# Tuning a minibinder against a GCN5 N-acetyltransferase

The target was N-acetyltransferase GCN5 from Youngiibacter.

Target sequence: MDGYRIVNEPDEGKFFVVTESGERLGEMEYILKDGLITVLHTNLEPVLQGTGMGQKLVDNVADFARDNNFKVNASCFYARKVLAKHADRYADILGPEVEATL

Starting minibinder: QNDSPEEKQRRLRRMIRDSRIVLRRMGLDITAELGKENEDGFIPVNLVAKRPLSRAQIDAVHLRVDRVAMRNGFAFPSVLVNIRVPQ

Nothing was measured in a lab, so every structure and outcome here is a computer prediction.

## The binder's second helix

Round one tried H62→Y, which in silico lowered affinity for the target sharply. The binder's H62 had rested against the target's F77, and with tyrosine there the complex could not be modelled reliably. The larger ring may not have fitted, and the starting design remained the parent sequence.

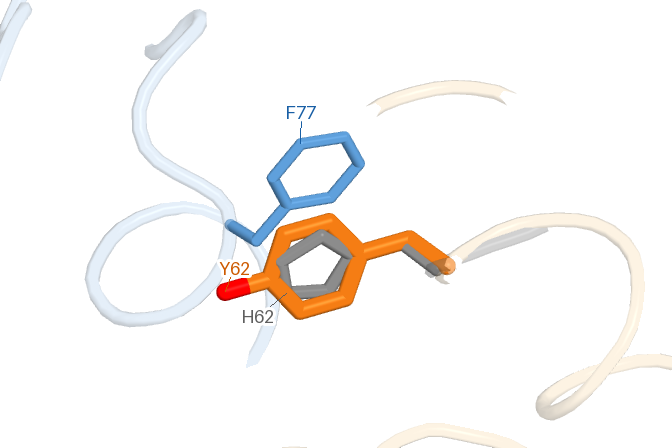
H62→Y laid onto the parent's pose beside target F77, with the old side chain in gray, the new one in orange and the target in blue. Throughout, dashed lines are the polar contacts of just the one model drawn; the description keeps to bonds found in a majority of the models.

What L63→E did to predicted binding was leave it about the same. Neither leucine nor glutamate made steady contact with the target from this spot on helix 2, which may explain the indifference. The parent kept its leucine.

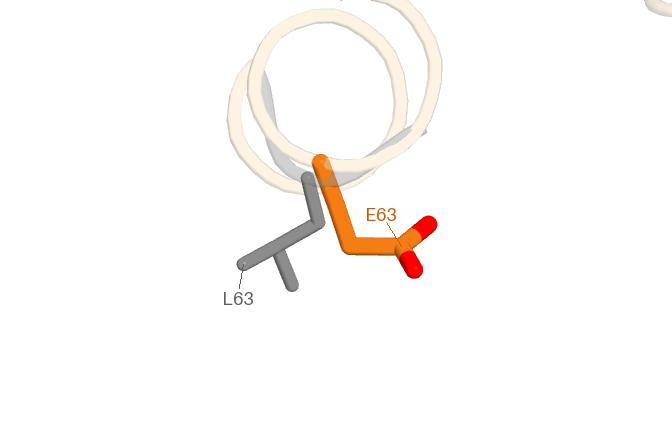
L63→E, with no target residue near enough to be drawn.

## The loops facing the target's K85

According to the structural model, P77→Q decreased binding. This loop proline had lain against K81, A84 and K85 on a target helix, while the glutamine variant had no dependable placement. A polar amide may be a poor match for alanine and the hydrocarbon stems of two lysines, and the mutation was dropped.

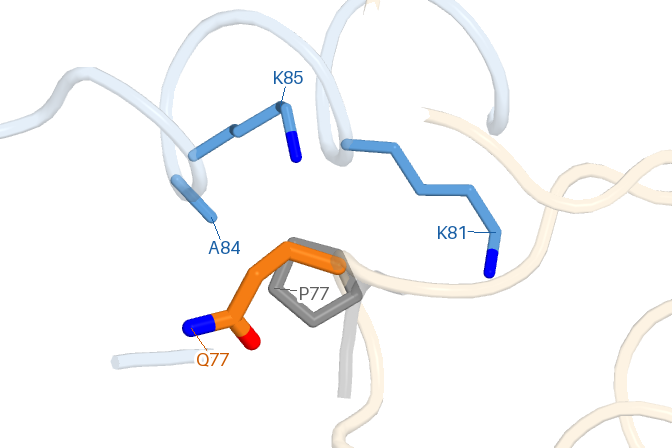
P77→Q beside target K81, A84 and K85.

F42→Y, in another loop, lowered computed affinity steeply and was discarded. The binder's F42 had nestled among the target's K81, V82 and K85, but the model could not settle on a complex for tyrosine. The only difference is a hydroxyl, which perhaps lacked room or a hydrogen-bond partner.

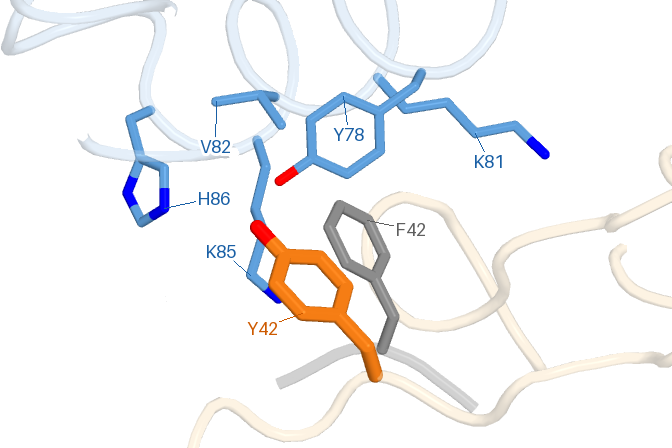
F42→Y laid onto the parent's pose, near target Y78, K81, V82, K85 and H86.

Next door, G41→T had little effect on predicted binding. Glycine and threonine both made a backbone hydrogen bond to the target's K85, an interaction that needs no particular side chain. The binder's D59 also came into contact with target F77, but the mutation was not adopted.

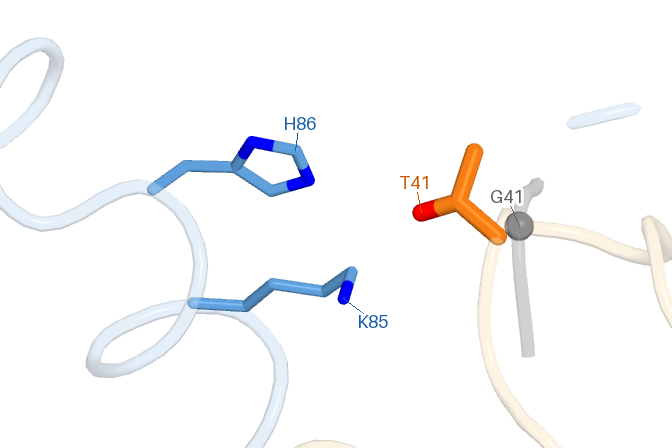
G41→T beside target K85 and H86.

## Around the target's Y78

According to the model, L80→S greatly decreased binding. The binder's L80, on strand 3, had leaned on the target's Y78, and the serine variant gave no trustworthy pose. A small polar side chain probably could not replace leucine's hydrophobic surface.

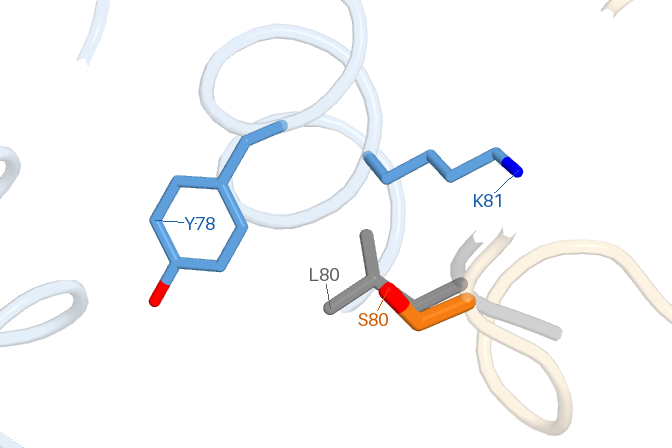
L80→S laid onto the parent's pose, near target Y78 and K81.

L80→A also lowered affinity sharply in silico, again leaving the placement uncertain. Alanine is nonpolar, so serine's hydroxyl was unlikely to be the whole problem. Both replacements probably lacked the reach to cover target Y78, and leucine stayed.

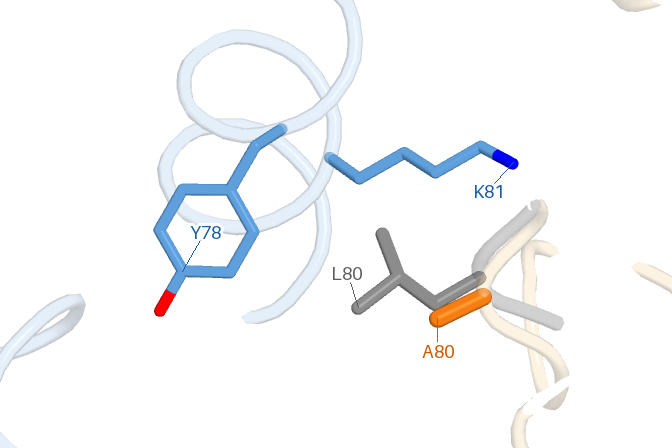
L80→A laid onto the parent's pose, near target Y78 and K81.

What D40→E did to modelled binding was strengthen it. The binder's loop aspartate had only grazed the target's Y78 and K85. Glutamate lay against target G52 and Y78, and formed hydrogen bonds to Y78 and the backbone of Q55. One extra methylene apparently brought the same charge within reach of partners, and this variant became the parent sequence.

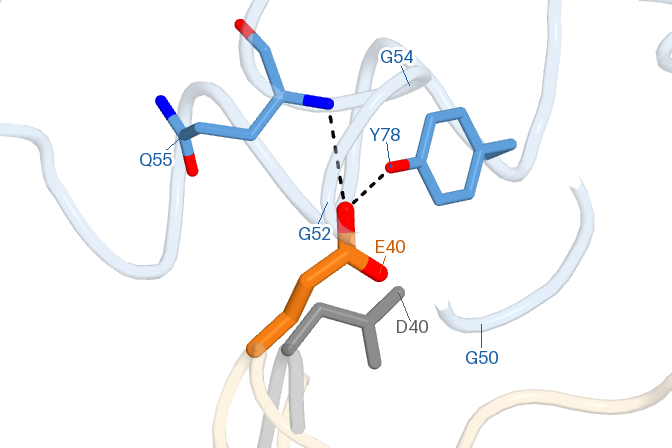
D40→E among target G50, G52, G54, Q55 and Y78.

## Charge in the loops and helix 2

According to the structural model, P77→K decreased binding severely. In place of proline's contacts with target K81, A84 and K85, there was no reliable complex. Lysine would have put a positive charge beside two others, a plausible reason for it to fare worse than glutamine had. It was not kept.

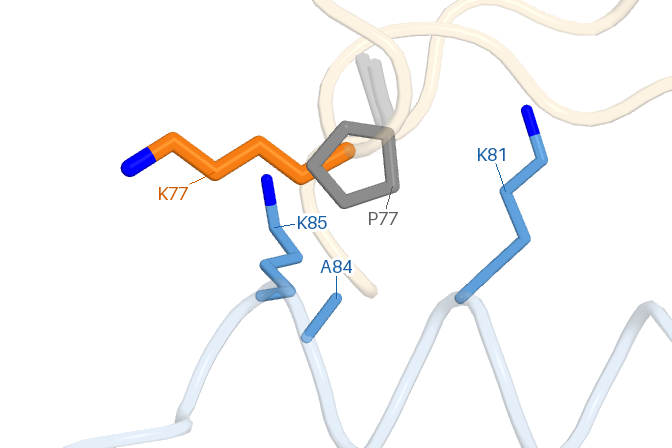
P77→K beside target K81, A84 and K85.

In silico, H62→E caused a large drop in affinity and was rejected. The variant could not be placed with any certainty, and a carboxylate is an unpromising partner for the target's F77. Taken with the tyrosine result, this suggested that histidine's compact ring mattered more than aromaticity alone.

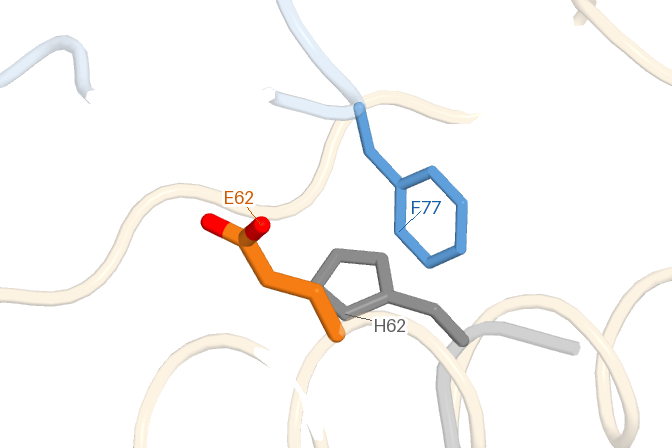
H62→E beside target F77.

N38→D weakened predicted binding, so asparagine stayed. This binder loop residue had touched target G50 in the starting design but had no steady contact in the current parent. The aspartate variant lacked a dependable pose, and the contacts did not explain why.

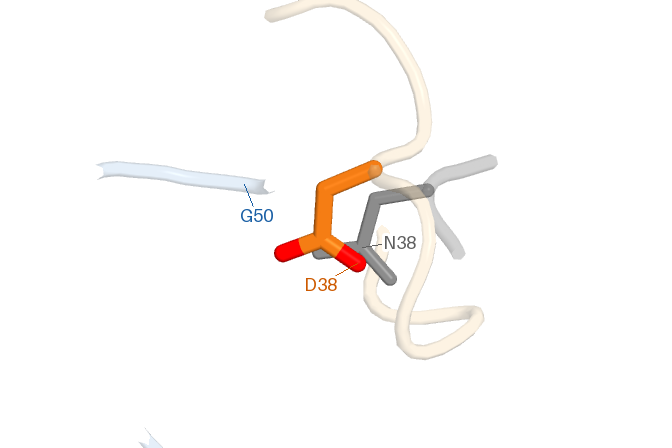
N38→D near target G50.

## Strand 3 and the neighboring F42

According to the model, R84→W greatly increased binding. The binder's arginine, on strand 3, had made no lasting contact, whereas tryptophan lay across the target's L44, E45 and P46. Its broad indole ring probably suited the nonpolar surface of the leucine and proline.

The pose shifted too. The binder's E40 gave up target Y78 and its hydrogen bond to the Q55 backbone, instead resting against Q55 and H86 and hydrogen bonding to H86. The gain may therefore have reflected the new seating as well as the new patch. W84 joined E40 in the parent sequence.

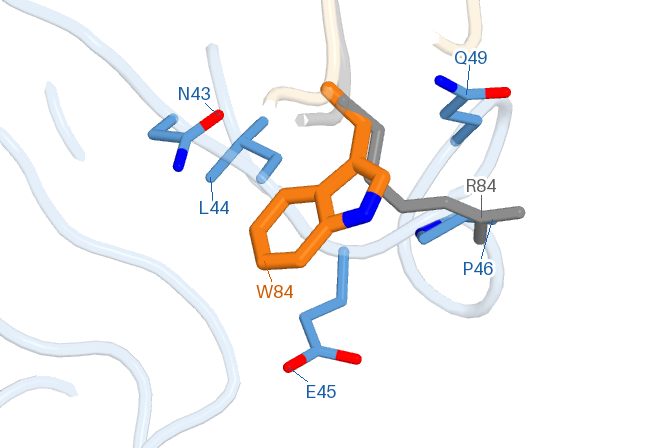
R84→W near target N43, L44, E45, P46 and Q49, with the old binder laid onto the new pose.

V81→I lowered affinity steeply in silico and was set aside. The binder's V81, also on strand 3, had only brushed the target's Y78 and K81, yet isoleucine left no credible placement. Such light contacts did not account for the loss, although extra bulk could have disturbed the binder's own packing.

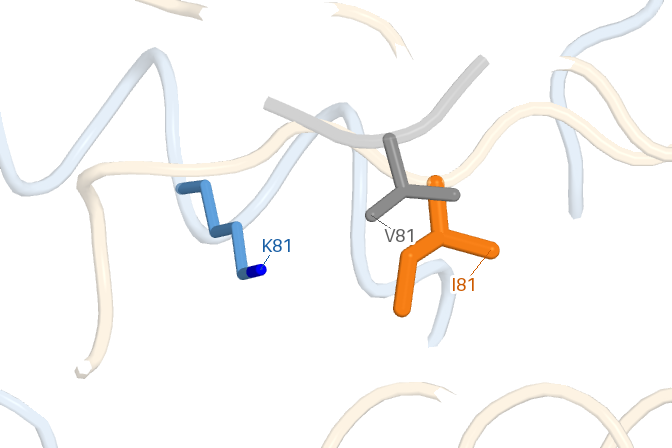
V81→I near target K81.

What L80→V did to predicted binding was weaken it greatly. In this parent, leucine reached the target's Y78, K81 and V82, while valine touched only the first two. Elsewhere, binder V48 met target P46, and binder N82 lost target L44. As with serine and alanine, a shorter side chain seemed unable to fill the site, and L80 remained.

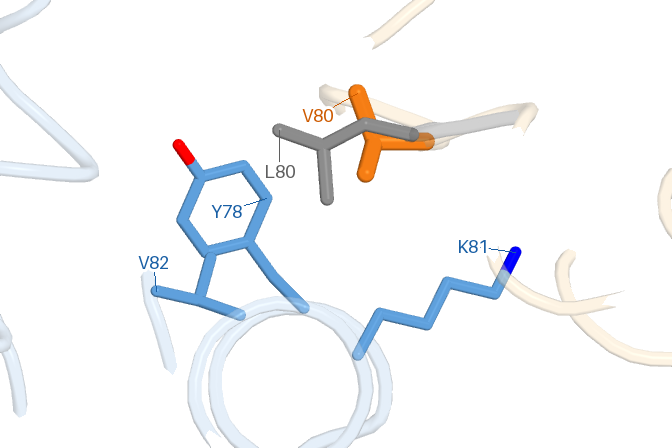
L80→V beside target Y78, K81 and V82.

According to the structural model, V81→T decreased binding. Threonine still skimmed the target's Y78 but no longer its K81, and binder N82 again lost target L44. Since threonine is close to valine in shape, its polarity may have been the drawback. The parent was unchanged.

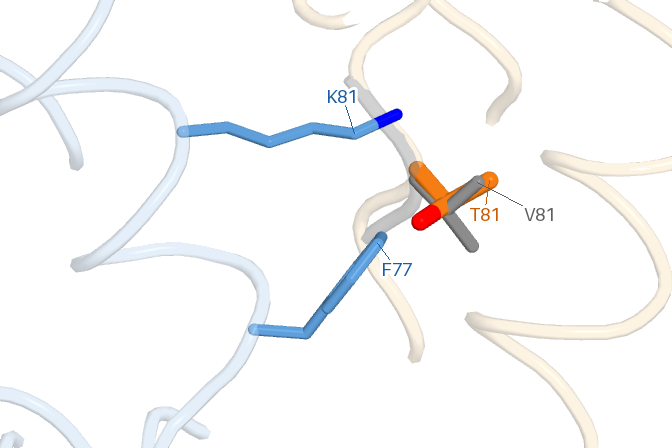
V81→T near target F77 and K81.

F42→S sharply lowered computed affinity and was not retained. Serine made a hydrogen bond to the target's K85 but gave up the phenyl ring's snug fit against K81, V82 and K85. Binder E40 also lost its contact with target Q55 and a salt bridge to R89, and binder L80 came away from Y78. The ring appeared to brace its neighbors in a way that one hydrogen bond could not.

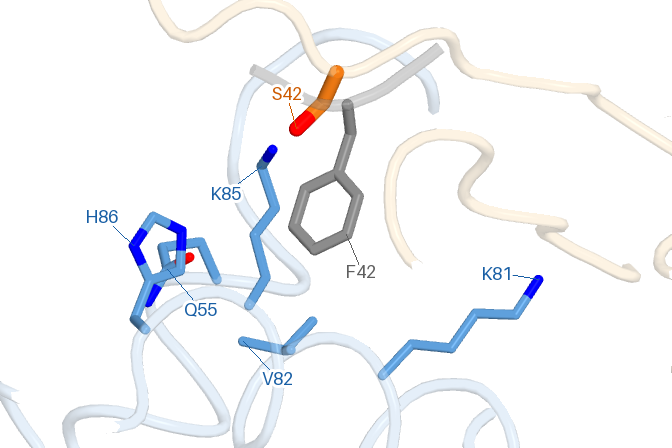
F42→S among target Q55, K81, V82, K85 and H86.

V81→L weakened modelled binding greatly, and valine stayed. Its faint contacts with target Y78 and K81 gave way to an unreliable complex. With two larger side chains and a polar one all predicted to do worse, the position seemed to need something small and hydrophobic, perhaps to hold the strand in place.

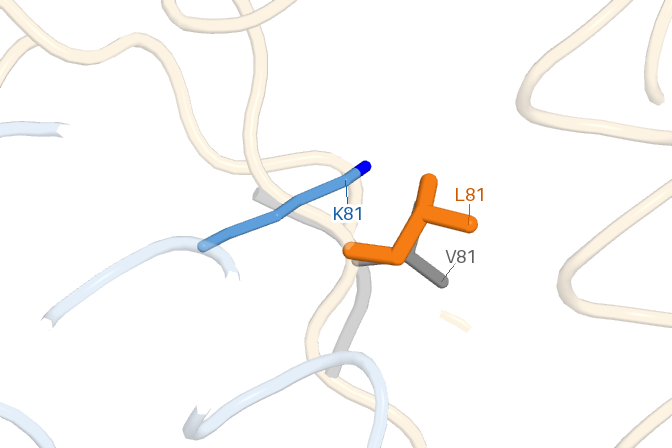
V81→L laid onto the parent's pose, near target K81.

## The 76–77 loop and helix 2

According to the model, P77→L increased binding. Leucine kept proline's contacts with target A84 and K85, let go of K81 and added a backbone hydrogen bond to K85. The binder's F76 gained a backbone hydrogen bond to target K81 while losing A84, and binder N82 lost target L44.

Replacing proline frees a backbone NH and loosens the loop, but glutamine and lysine would have done that too. Although they were tried in earlier parents, the contrast suggested that staying hydrophobic also mattered. L77 was carried forward.

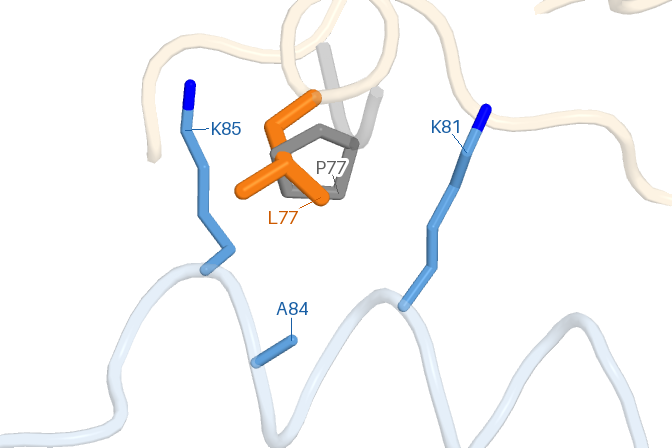
P77→L beside target K81, A84 and K85.

In silico, I58→Q left affinity about the same. This helix 2 isoleucine had scarcely reached the target's H41, whereas glutamine hydrogen bonded to it, and binder L77 picked up a contact with target K81. A new hydrogen bond may only repay the cost of displacing water. The mutation was not kept.

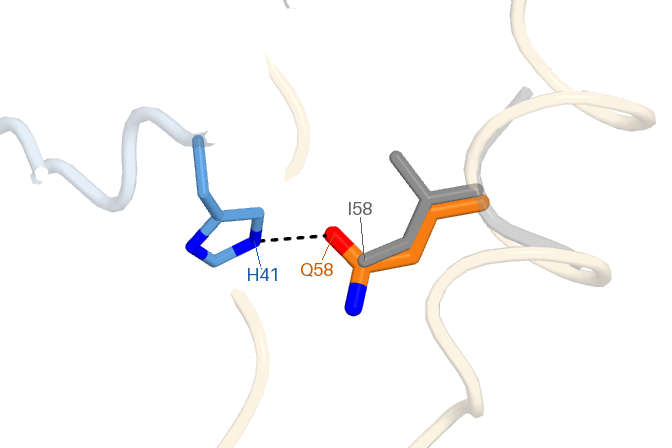
I58→Q beside target H41.

## What this target wants

The best design combined D40→E, R84→W and P77→L. It had a confidently modelled interface and was predicted to bind far better than the starting design.

Final sequence: QNDSPEEKQRRLRRMIRDSRIVLRRMGLDITAELGKENEEGFIPVNLVAKRPLSRAQIDAVHLRVDRVAMRNGFAFLSVLVNIWVPQ

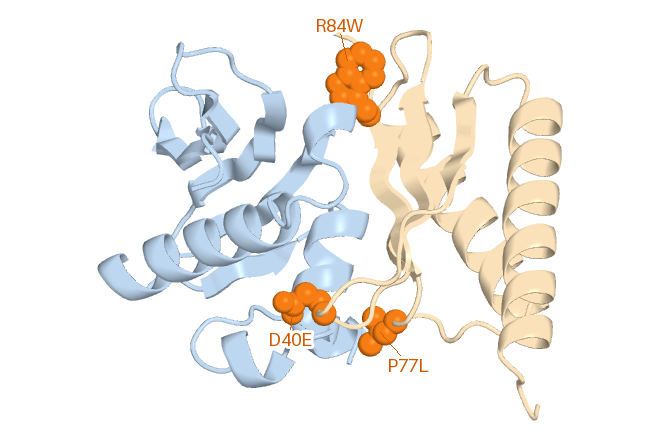
The whole final complex, with the target in pale blue, the binder in pale orange and the side chains that differ from the start as orange spheres.

The predictions favor hydrophobic side chains of the right size along the target's surface from F77 to K85. That means phenylalanine at binder position 42 against K81, V82 and K85, leucine at 80 against Y78, K81 and V82, and leucine at 77 against A84 and K85. Histidine is preferred at binder 62, beside target F77 and Y78. A second patch, target L44 to P46, favors a broad ring such as tryptophan at binder 84.

Polar contacts complete the modelled interface. Binder position 40 favors glutamate over aspartate, ultimately reaching target H86 and R89. The backbones of binder residues 41, 76, 77 and 79 hydrogen bond to target K81 or K85. Binder D66 and R55 form salt bridges with target K81 and E29 respectively, though neither was varied.

On the binder, the predictions argue against shortening L80, replacing F42 with tyrosine or serine, replacing H62 with tyrosine or glutamate, and putting a polar or positive side chain at 77. V81 and N38 are also best left alone, despite how little they touch the target.